# Designing a minibinder for a Desulfobacter tail protein

The target is a tail protein from Desulfobacter sp. UBA2225, or possibly one domain of it: MLFKRISRTAAETVFVVVKNVSGGTLTGGYSCVWDTSTADGVRVTQNAAGTLTLFAGVANADIANNDYGLVQVFGYRSSAYIVYSSVSVVIGDSLGCYLSANWGLARLAAGSAGSALGFATAMEAVASSTAVAHYTTAKVFLRAL

The starting design is a 63-residue minibinder: DDDDDEKIEKKAEEAMEIAIKLAKKKGEPVIVRQYWSPDGKEFRSRIVLKKSGKAISMTYKKN

Predicted starting complex, target first:
Amino acid sequence: MLFKRISRTAAETVFVVVKNVSGGTLTGGYSCVWDTSTADGVRVTQNAAGTLTLFAGVANADIANNDYGLVQVFGYRSSAYIVYSSVSVVIGDSLGCYLSANWGLARLAAGSAGSALGFATAMEAVASSTAVAHYTTAKVFLRAL
Amino acid sequence: DDDDDEKIEKKAEEAMEIAIKLAKKKGEPVIVRQYWSPDGKEFRSRIVLKKSGKAISMTYKKN
């Protein structure tokens, strides 16, 4: 016997404790952004359109409005909400939480303003649907910090 | 072993609950890292209070 194979576990994950100030429930698997009204590095909210650099991460479990909970900021996550429509998501796509009044990650087109940030990467393909927006959960890698 | 996986999951949840309580009580940013030792024998959670720099480590040893 030349060696014994040792079972390996999942890669490191990092979470931050946040306070949800969105006015609604931040459901597990939903993406959130840093709140800028207080800008204290603790408060998160639903995305205001167009500000990709505020991405905080993906909620680990449900966080009621004005309550504390965990947001995953680094590592592999098997279940994060994706919003998609007529364009497929492919493995390696850059994802962002930028759709107004939305908690989902969406594909960032190559050359778009936020595509170089690399905060979230698709680890699972999501086939296109009709033009109407759809939701699913998918595998992602997070590098929000 | 499936029994270890269940115990590790409970330890991970315990660390998360402690981190939430600390964030509420102290009013400062709290980070939780969850990872394995290099040899794969220990599951570790490290809770860090970012303002004070205080850290709490919780470990589950396999077997």

The site centers on a target strand running from Thr13 to Val17. The binder's first strand pairs with it through backbone hydrogen bonds from Val30, Val32 and Gln34. Alongside, the binder's first helix covers a largely hydrophobic patch formed by target Phe15, Val17, Tyr68, Gly69 and Leu70. Salt bridges join binder Lys24 to target Asp67 and binder Arg33 to target Glu12.

All structures and binding effects here are computed estimates, with no experimental test behind them. Each design is compared with the parent sequence, the best binder so far, and its edits carry forward only if it becomes the new parent.

## The hydrophobic patch and the paired strands

What happens with Ile20Leu in the binder's helix and Val32Thr in its first strand?

Result: Predicted binding is sharply reduced. Ile20 originally rests on target Tyr68, Gly69 and Leu70, and Val32 hydrogen-bonds to the backbone of target Phe15, but the edited binder cannot be placed reliably. A changed shape at 20 or added polarity at 32 could be responsible.

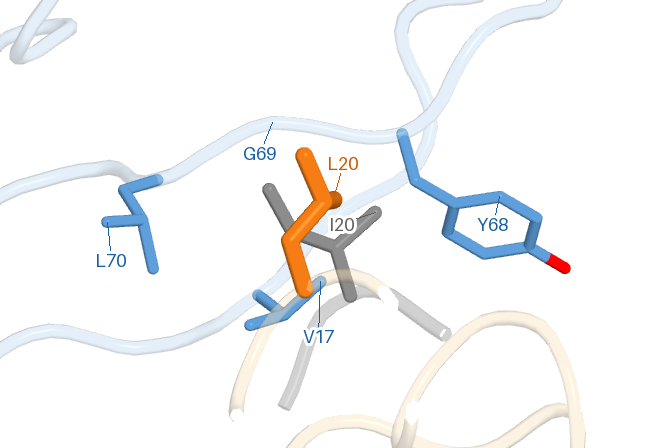
Ile20Leu is shown with the old side chain in gray, the new one in orange, and target Val17, Tyr68, Gly69 and Leu70 in blue. Throughout, dashed lines are the polar contacts of just the one model drawn; some don't hold up in repeat predictions, and the text doesn't count them.

How does Val32Leu fare together with Val48Thr in the second strand?

Result: This design is predicted to bind more tightly and becomes the parent sequence. Leu32 keeps the backbone bond to target Phe15 and now also packs against that residue, although binder Ile31 loosens from target Val16. Position 48 has no lasting target contact before or after, so leucine's longer hydrophobic reach is the likelier explanation, though the edits are not tested separately.

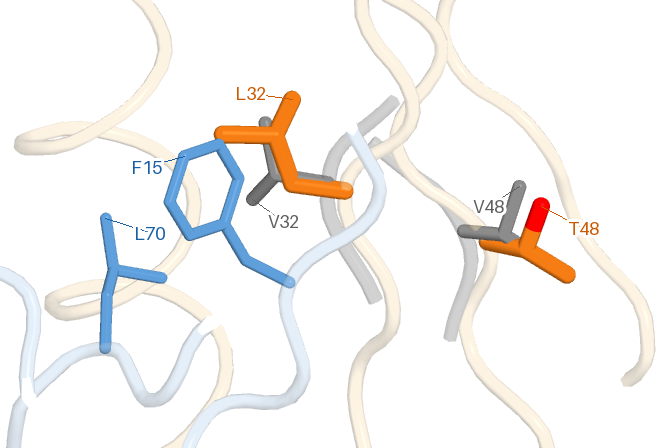
Val32Leu and Val48Thr appear with target Phe15 and Leu70.

What if the reversal Leu32Val accompanies Gln34Ser in the same strand?

Result: The modelled interaction gets much weaker. The backbone bonds to target Phe15 and Thr13 survive, but position 32 stops packing against Phe15 and the binder shifts. Strand pairing alone seems insufficient to hold the arrangement with these shorter side chains.

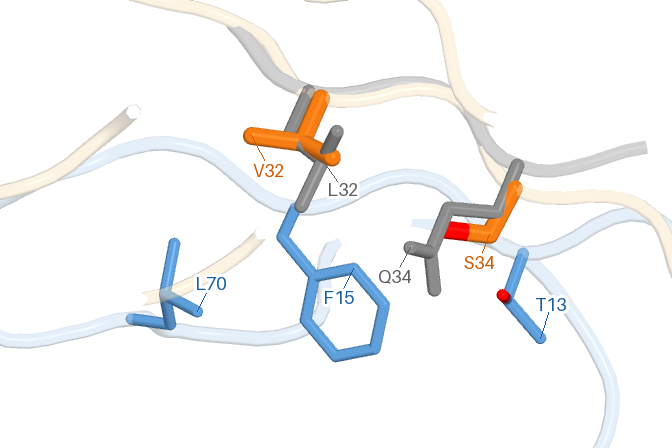
Leu32Val and Gln34Ser are drawn with target Thr13, Phe15 and Leu70.

## The first strand and the start of the helix

Does Ala12Lys in the helix, with Trp36Phe in the first strand, change anything?

Result: The pair is predicted to boost binding, and both edits join the parent sequence. Where Trp36 only grazes target Ala10, Phe36 settles against Thr9 and Ala10. The smaller ring may fit this target loop better. Neither alanine nor lysine at binder position 12 holds a steady contact, but an indirect contribution remains possible.

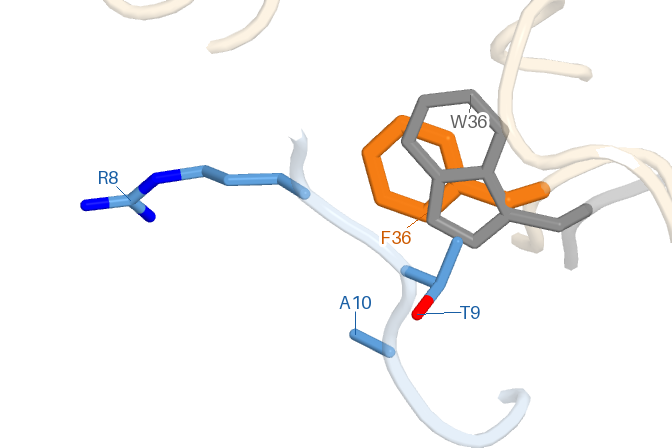
Trp36Phe is shown beside target Arg8, Thr9 and Ala10.

What do the strand edits Ile31Val and Tyr35Trp do?

Result: Predicted binding is essentially unchanged, so the parent sequence stays. Valine, like isoleucine, only brushes target Val14, Phe15 and Val16, while tryptophan lies against target Glu12 as tyrosine does. The larger ring finds no new partner.

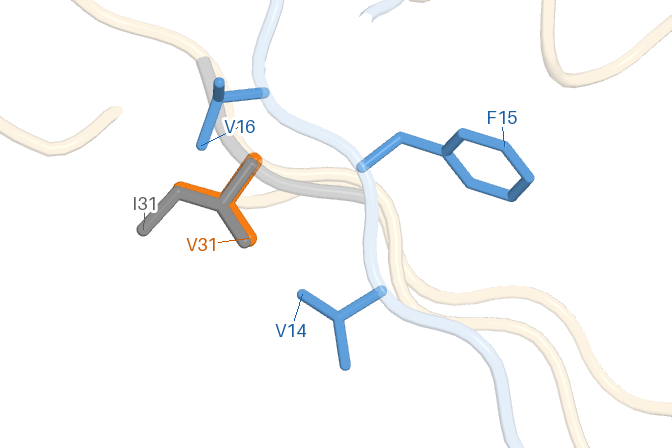
Ile31Val appears with target Val14, Phe15 and Val16.

How does the same strand respond to Leu32Asn and Gln34Leu?

Result: The design underperforms badly in silico. In the parent, these positions pair with target Phe15 and Thr13; after the edits, no dependable bound arrangement emerges. A polar amide is plausibly a poor substitute for leucine against the Phe15 ring, though Gln34Leu may contribute too.

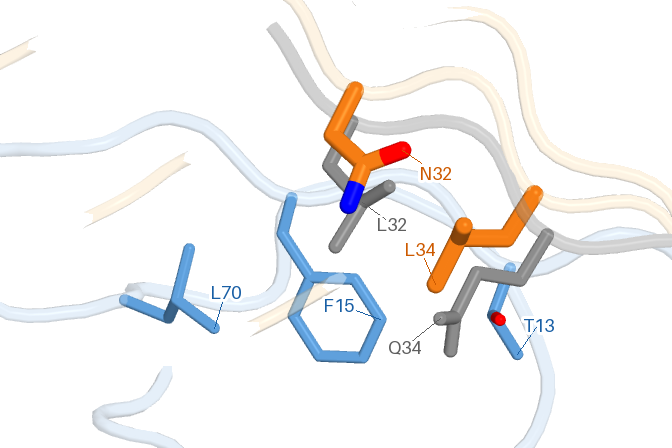
Gln34Leu and Leu32Asn are overlaid on the parent's pose, with target Thr13, Phe15 and Leu70.

What if Ile31Val is paired with Asp3Trp, early in the helix?

Result: The modelled interaction stays about as strong, and neither edit is kept. Position 3 makes no steady contact with either side chain, and position 31 still only skims the target strand. Binder Phe36 gains a contact with target Ile6, without evident benefit.

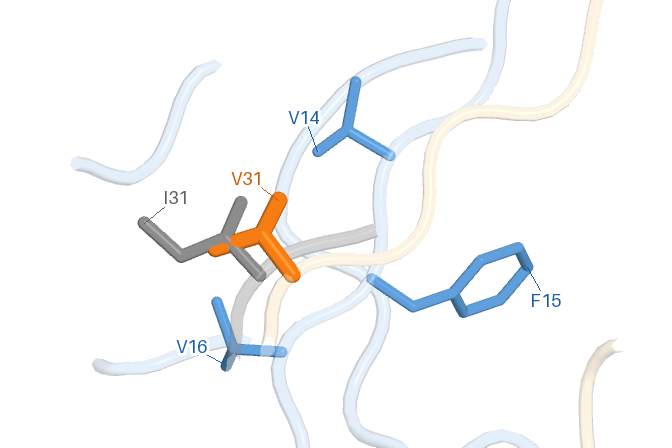
Ile31Val is drawn alongside target Val14, Phe15 and Val16.

What comes of removing charges from the helix with Asp4Asn and Lys7Met?

Result: Predicted binding holds roughly level, leaving the parent sequence in place. Neither position engages the target consistently before or after, which suggests these charges matter little to the interface.

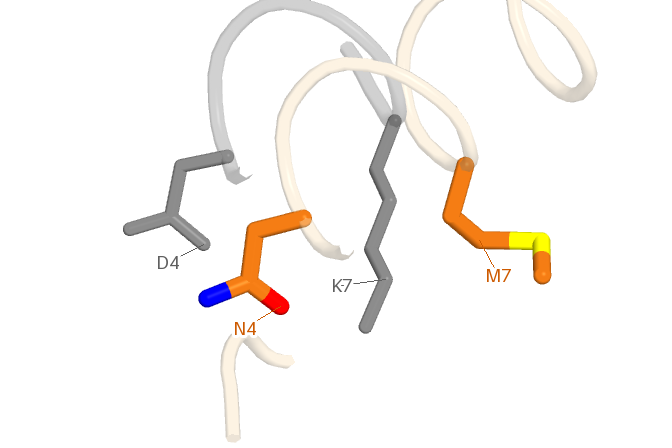
Asp4Asn and Lys7Met are shown with no target residue near enough to draw.

## The helix face and its strand neighbors

How do Ala19Lys in the helix and Val30Leu in the first strand perform?

Result: They are predicted to diminish binding greatly. In the parent, Ala19 lightly touches target Val17, while Val30 both packs against it and bonds to its backbone. The new design has no trustworthy placement. Larger side chains may crowd this spot, and lysine would bring charge to a hydrophobic surface.

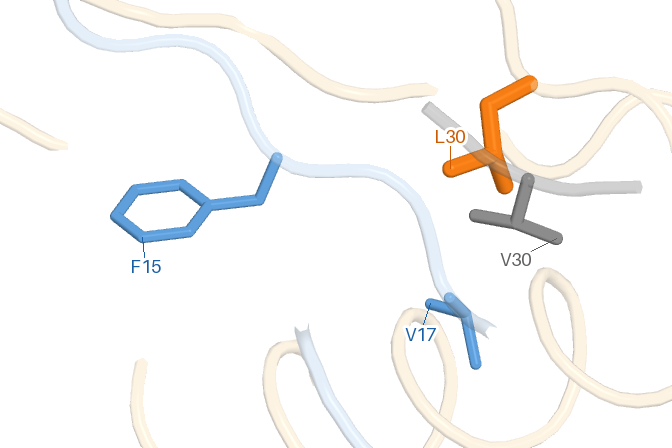
Val30Leu is overlaid on the parent's pose beside target Phe15 and Val17.

What about Ala23Val in the helix with Phe36Tyr in the strand?

Result: This design is predicted to bind more weakly. Val23 keeps alanine's contact with target Val17 and adds Tyr68, but binder Ile20 loses target Tyr68 and Leu70, as though the extra bulk props the helix away. Tyr36, with its added hydroxyl, retains target Ala10 but loses Thr9. Either loss could matter.

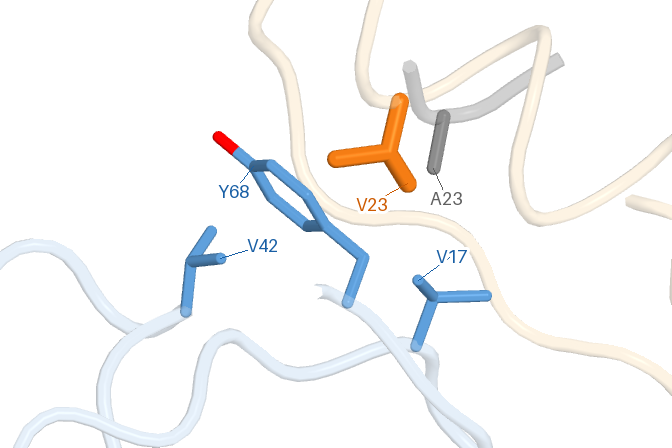
Ala23Val appears with target Val17, Val42 and Tyr68.

What follows when Ile20Ala shrinks a helix side chain and Leu32Phe enlarges one on the strand?

Result: Predicted binding falls steeply. The parent's Ile20 covers target Tyr68, Gly69 and Leu70, and its Leu32 meets target Phe15, but the edited complex is too uncertain to assign contacts. Alanine may leave a gap, and a rigid ring may not fit leucine's space.

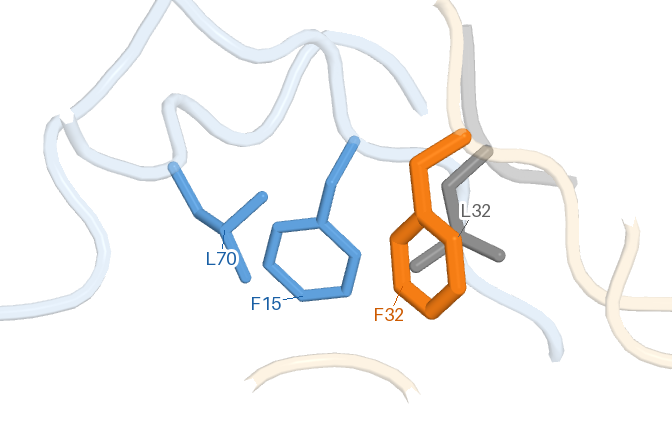
Leu32Phe is shown with target Phe15 and Leu70.

How do Ile20Met and Leu32Ile, which roughly preserve size, compare with the parent sequence?

Result: The modelled interaction gets far weaker. Met20 keeps target Gly69 and reaches Val17 but gives up Tyr68 and Leu70. Ile32 preserves the backbone bond, yet its packing moves from target Phe15 to Leu70. Both replacements are hydrophobic, so shape appears to matter as well as greasiness.

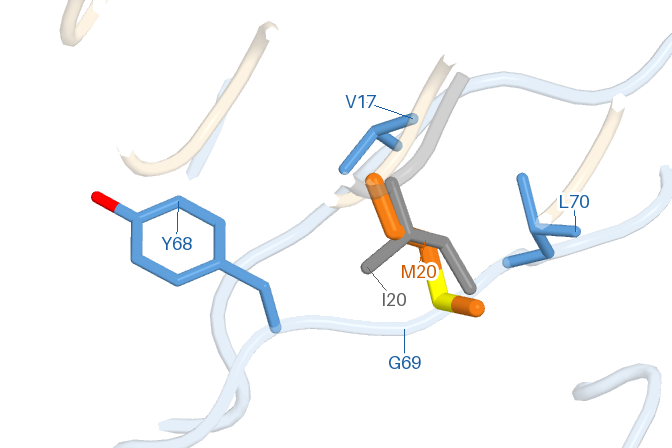
Ile20Met is drawn with target Val17, Tyr68, Gly69 and Leu70.

What happens when Ile20Leu comes with Pro29Asp, in the loop before the first strand?

Result: In silico, the design underperforms by a wide margin. Leu20 retains target Tyr68, Gly69 and Leu70 and adds Val17, so its contacts do not explain the drop. Asp29 scarcely reaches target Val42, against which proline rests. Trading a rigid, nonpolar ring for a charge may be costly, although Ile20Leu is never tested alone.

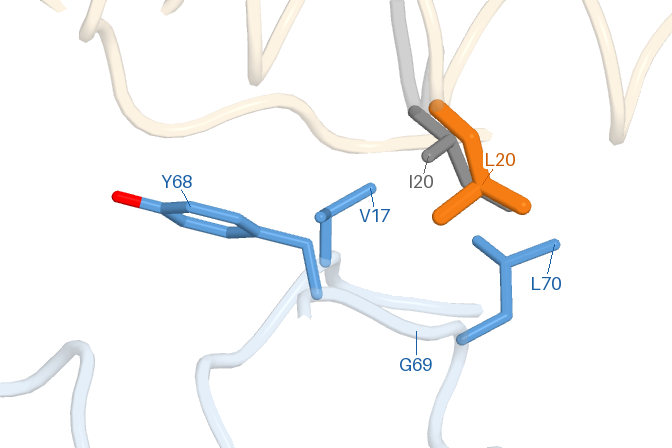
Ile20Leu appears beside target Val17, Tyr68, Gly69 and Leu70.

What is the effect of Asp1Glu at the binder's tip and Ala19Met in its helix?

Result: Predicted binding is greatly reduced. Asp1 and Ala19 make only glancing contact with target Ile6 and Val17, respectively, and the edited binder finds no convincing position. Both designs that enlarge residue 19 behave this way, hinting at limited room regardless of charge, though each carries another edit.

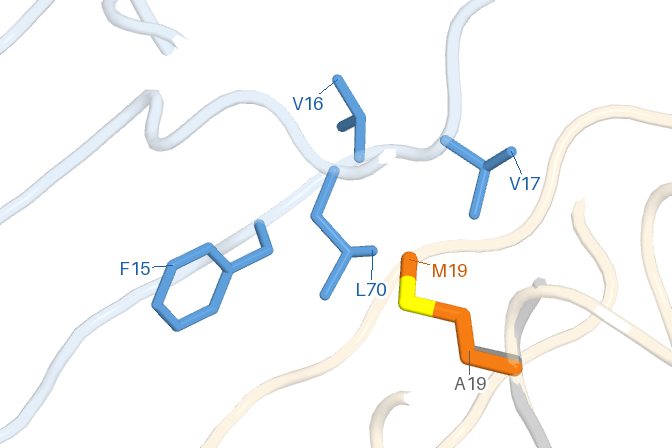
Ala19Met is shown with target Phe15, Val16, Val17 and Leu70.

How does Ala23Val do when its partner is Phe36Leu?

Result: The binder is predicted to bind much more weakly. Val23 again adds target Tyr68 to its Val17 contact, and binder Ile20 again loses target Tyr68 and Leu70, supporting the idea of crowding. Leu36 loses target Thr9 and only grazes Ala10, perhaps for lack of a flat ring. The binder also shifts, bringing its Leu32 onto target Leu70 and breaking its Lys24 salt bridge to target Asp67.

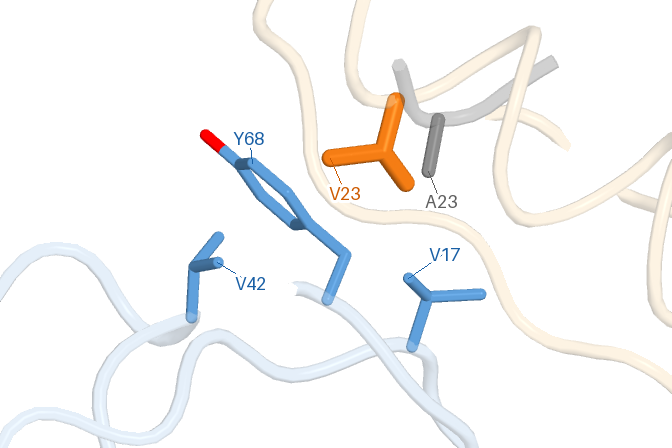
Ala23Val is drawn beside target Val17, Val42 and Tyr68.

What do the adjacent strand edits Leu32Ala and Arg33Lys bring?

Result: Together they are predicted to diminish binding severely. Ala32 keeps the backbone bond to target Phe15 but loses the packing. Lys33 maintains the salt bridge to target Glu12 and lies against that residue instead of Val14. Binder Ile20 also slips off target Tyr68 and Leu70. Preserved polar links apparently cannot make up for lost hydrophobic contact.

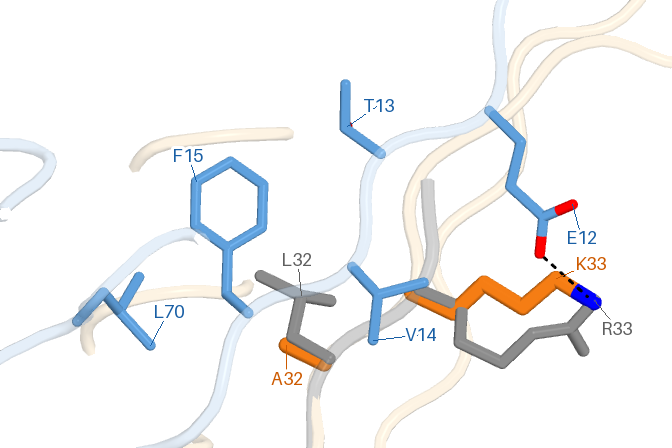
Arg33Lys and Leu32Ala appear with target Glu12, Thr13, Val14, Phe15 and Leu70.

## The whole interface

The best design carries Ala12Lys, Val32Leu, Trp36Phe and Val48Thr. Its interface is modelled with confidence, and it far outperforms the starting design in silico.

Its sequence is: DDDDDEKIEKKKEEAMEIAIKLAKKKGEPVILRQYFSPDGKEFRSRITLKKSGKAISMTYKKN

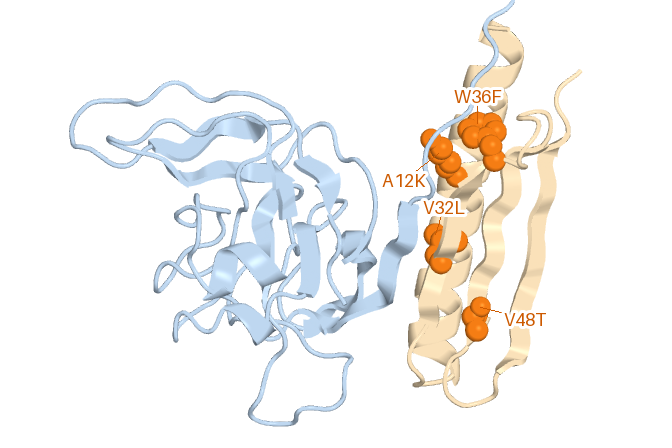
The final complex shows the target in pale blue and the binder in pale orange, with side chains that differ from the start as orange spheres.

The predictions favor a binder strand whose positions 30, 32 and 34 pair with the backbone of target Val17, Phe15 and Thr13. Along it, they favor leucine at 32 against target Phe15, arginine at 33 spanning target Glu12 and Val14, and phenylalanine at 36 against target Thr9 and Ala10. Position 31 tolerates isoleucine or valine, and 35 tyrosine or tryptophan. In the preceding loop, the preferred design keeps Pro29 against target Val42.

On the helix, the favored arrangement sets Met16 and Ile20 on the hydrophobic patch, keeps small alanines at 19 and 23 near target Val17, and offers Lys24 to target Asp67. Because the edits come in pairs, individual preferences remain inferences. With that caution, the predictions argue against adding bulk at binder positions 19 and 23, reshaping Ile20, putting a charge at 29, or replacing Leu32 with a shorter, polar, beta-branched or aromatic side chain.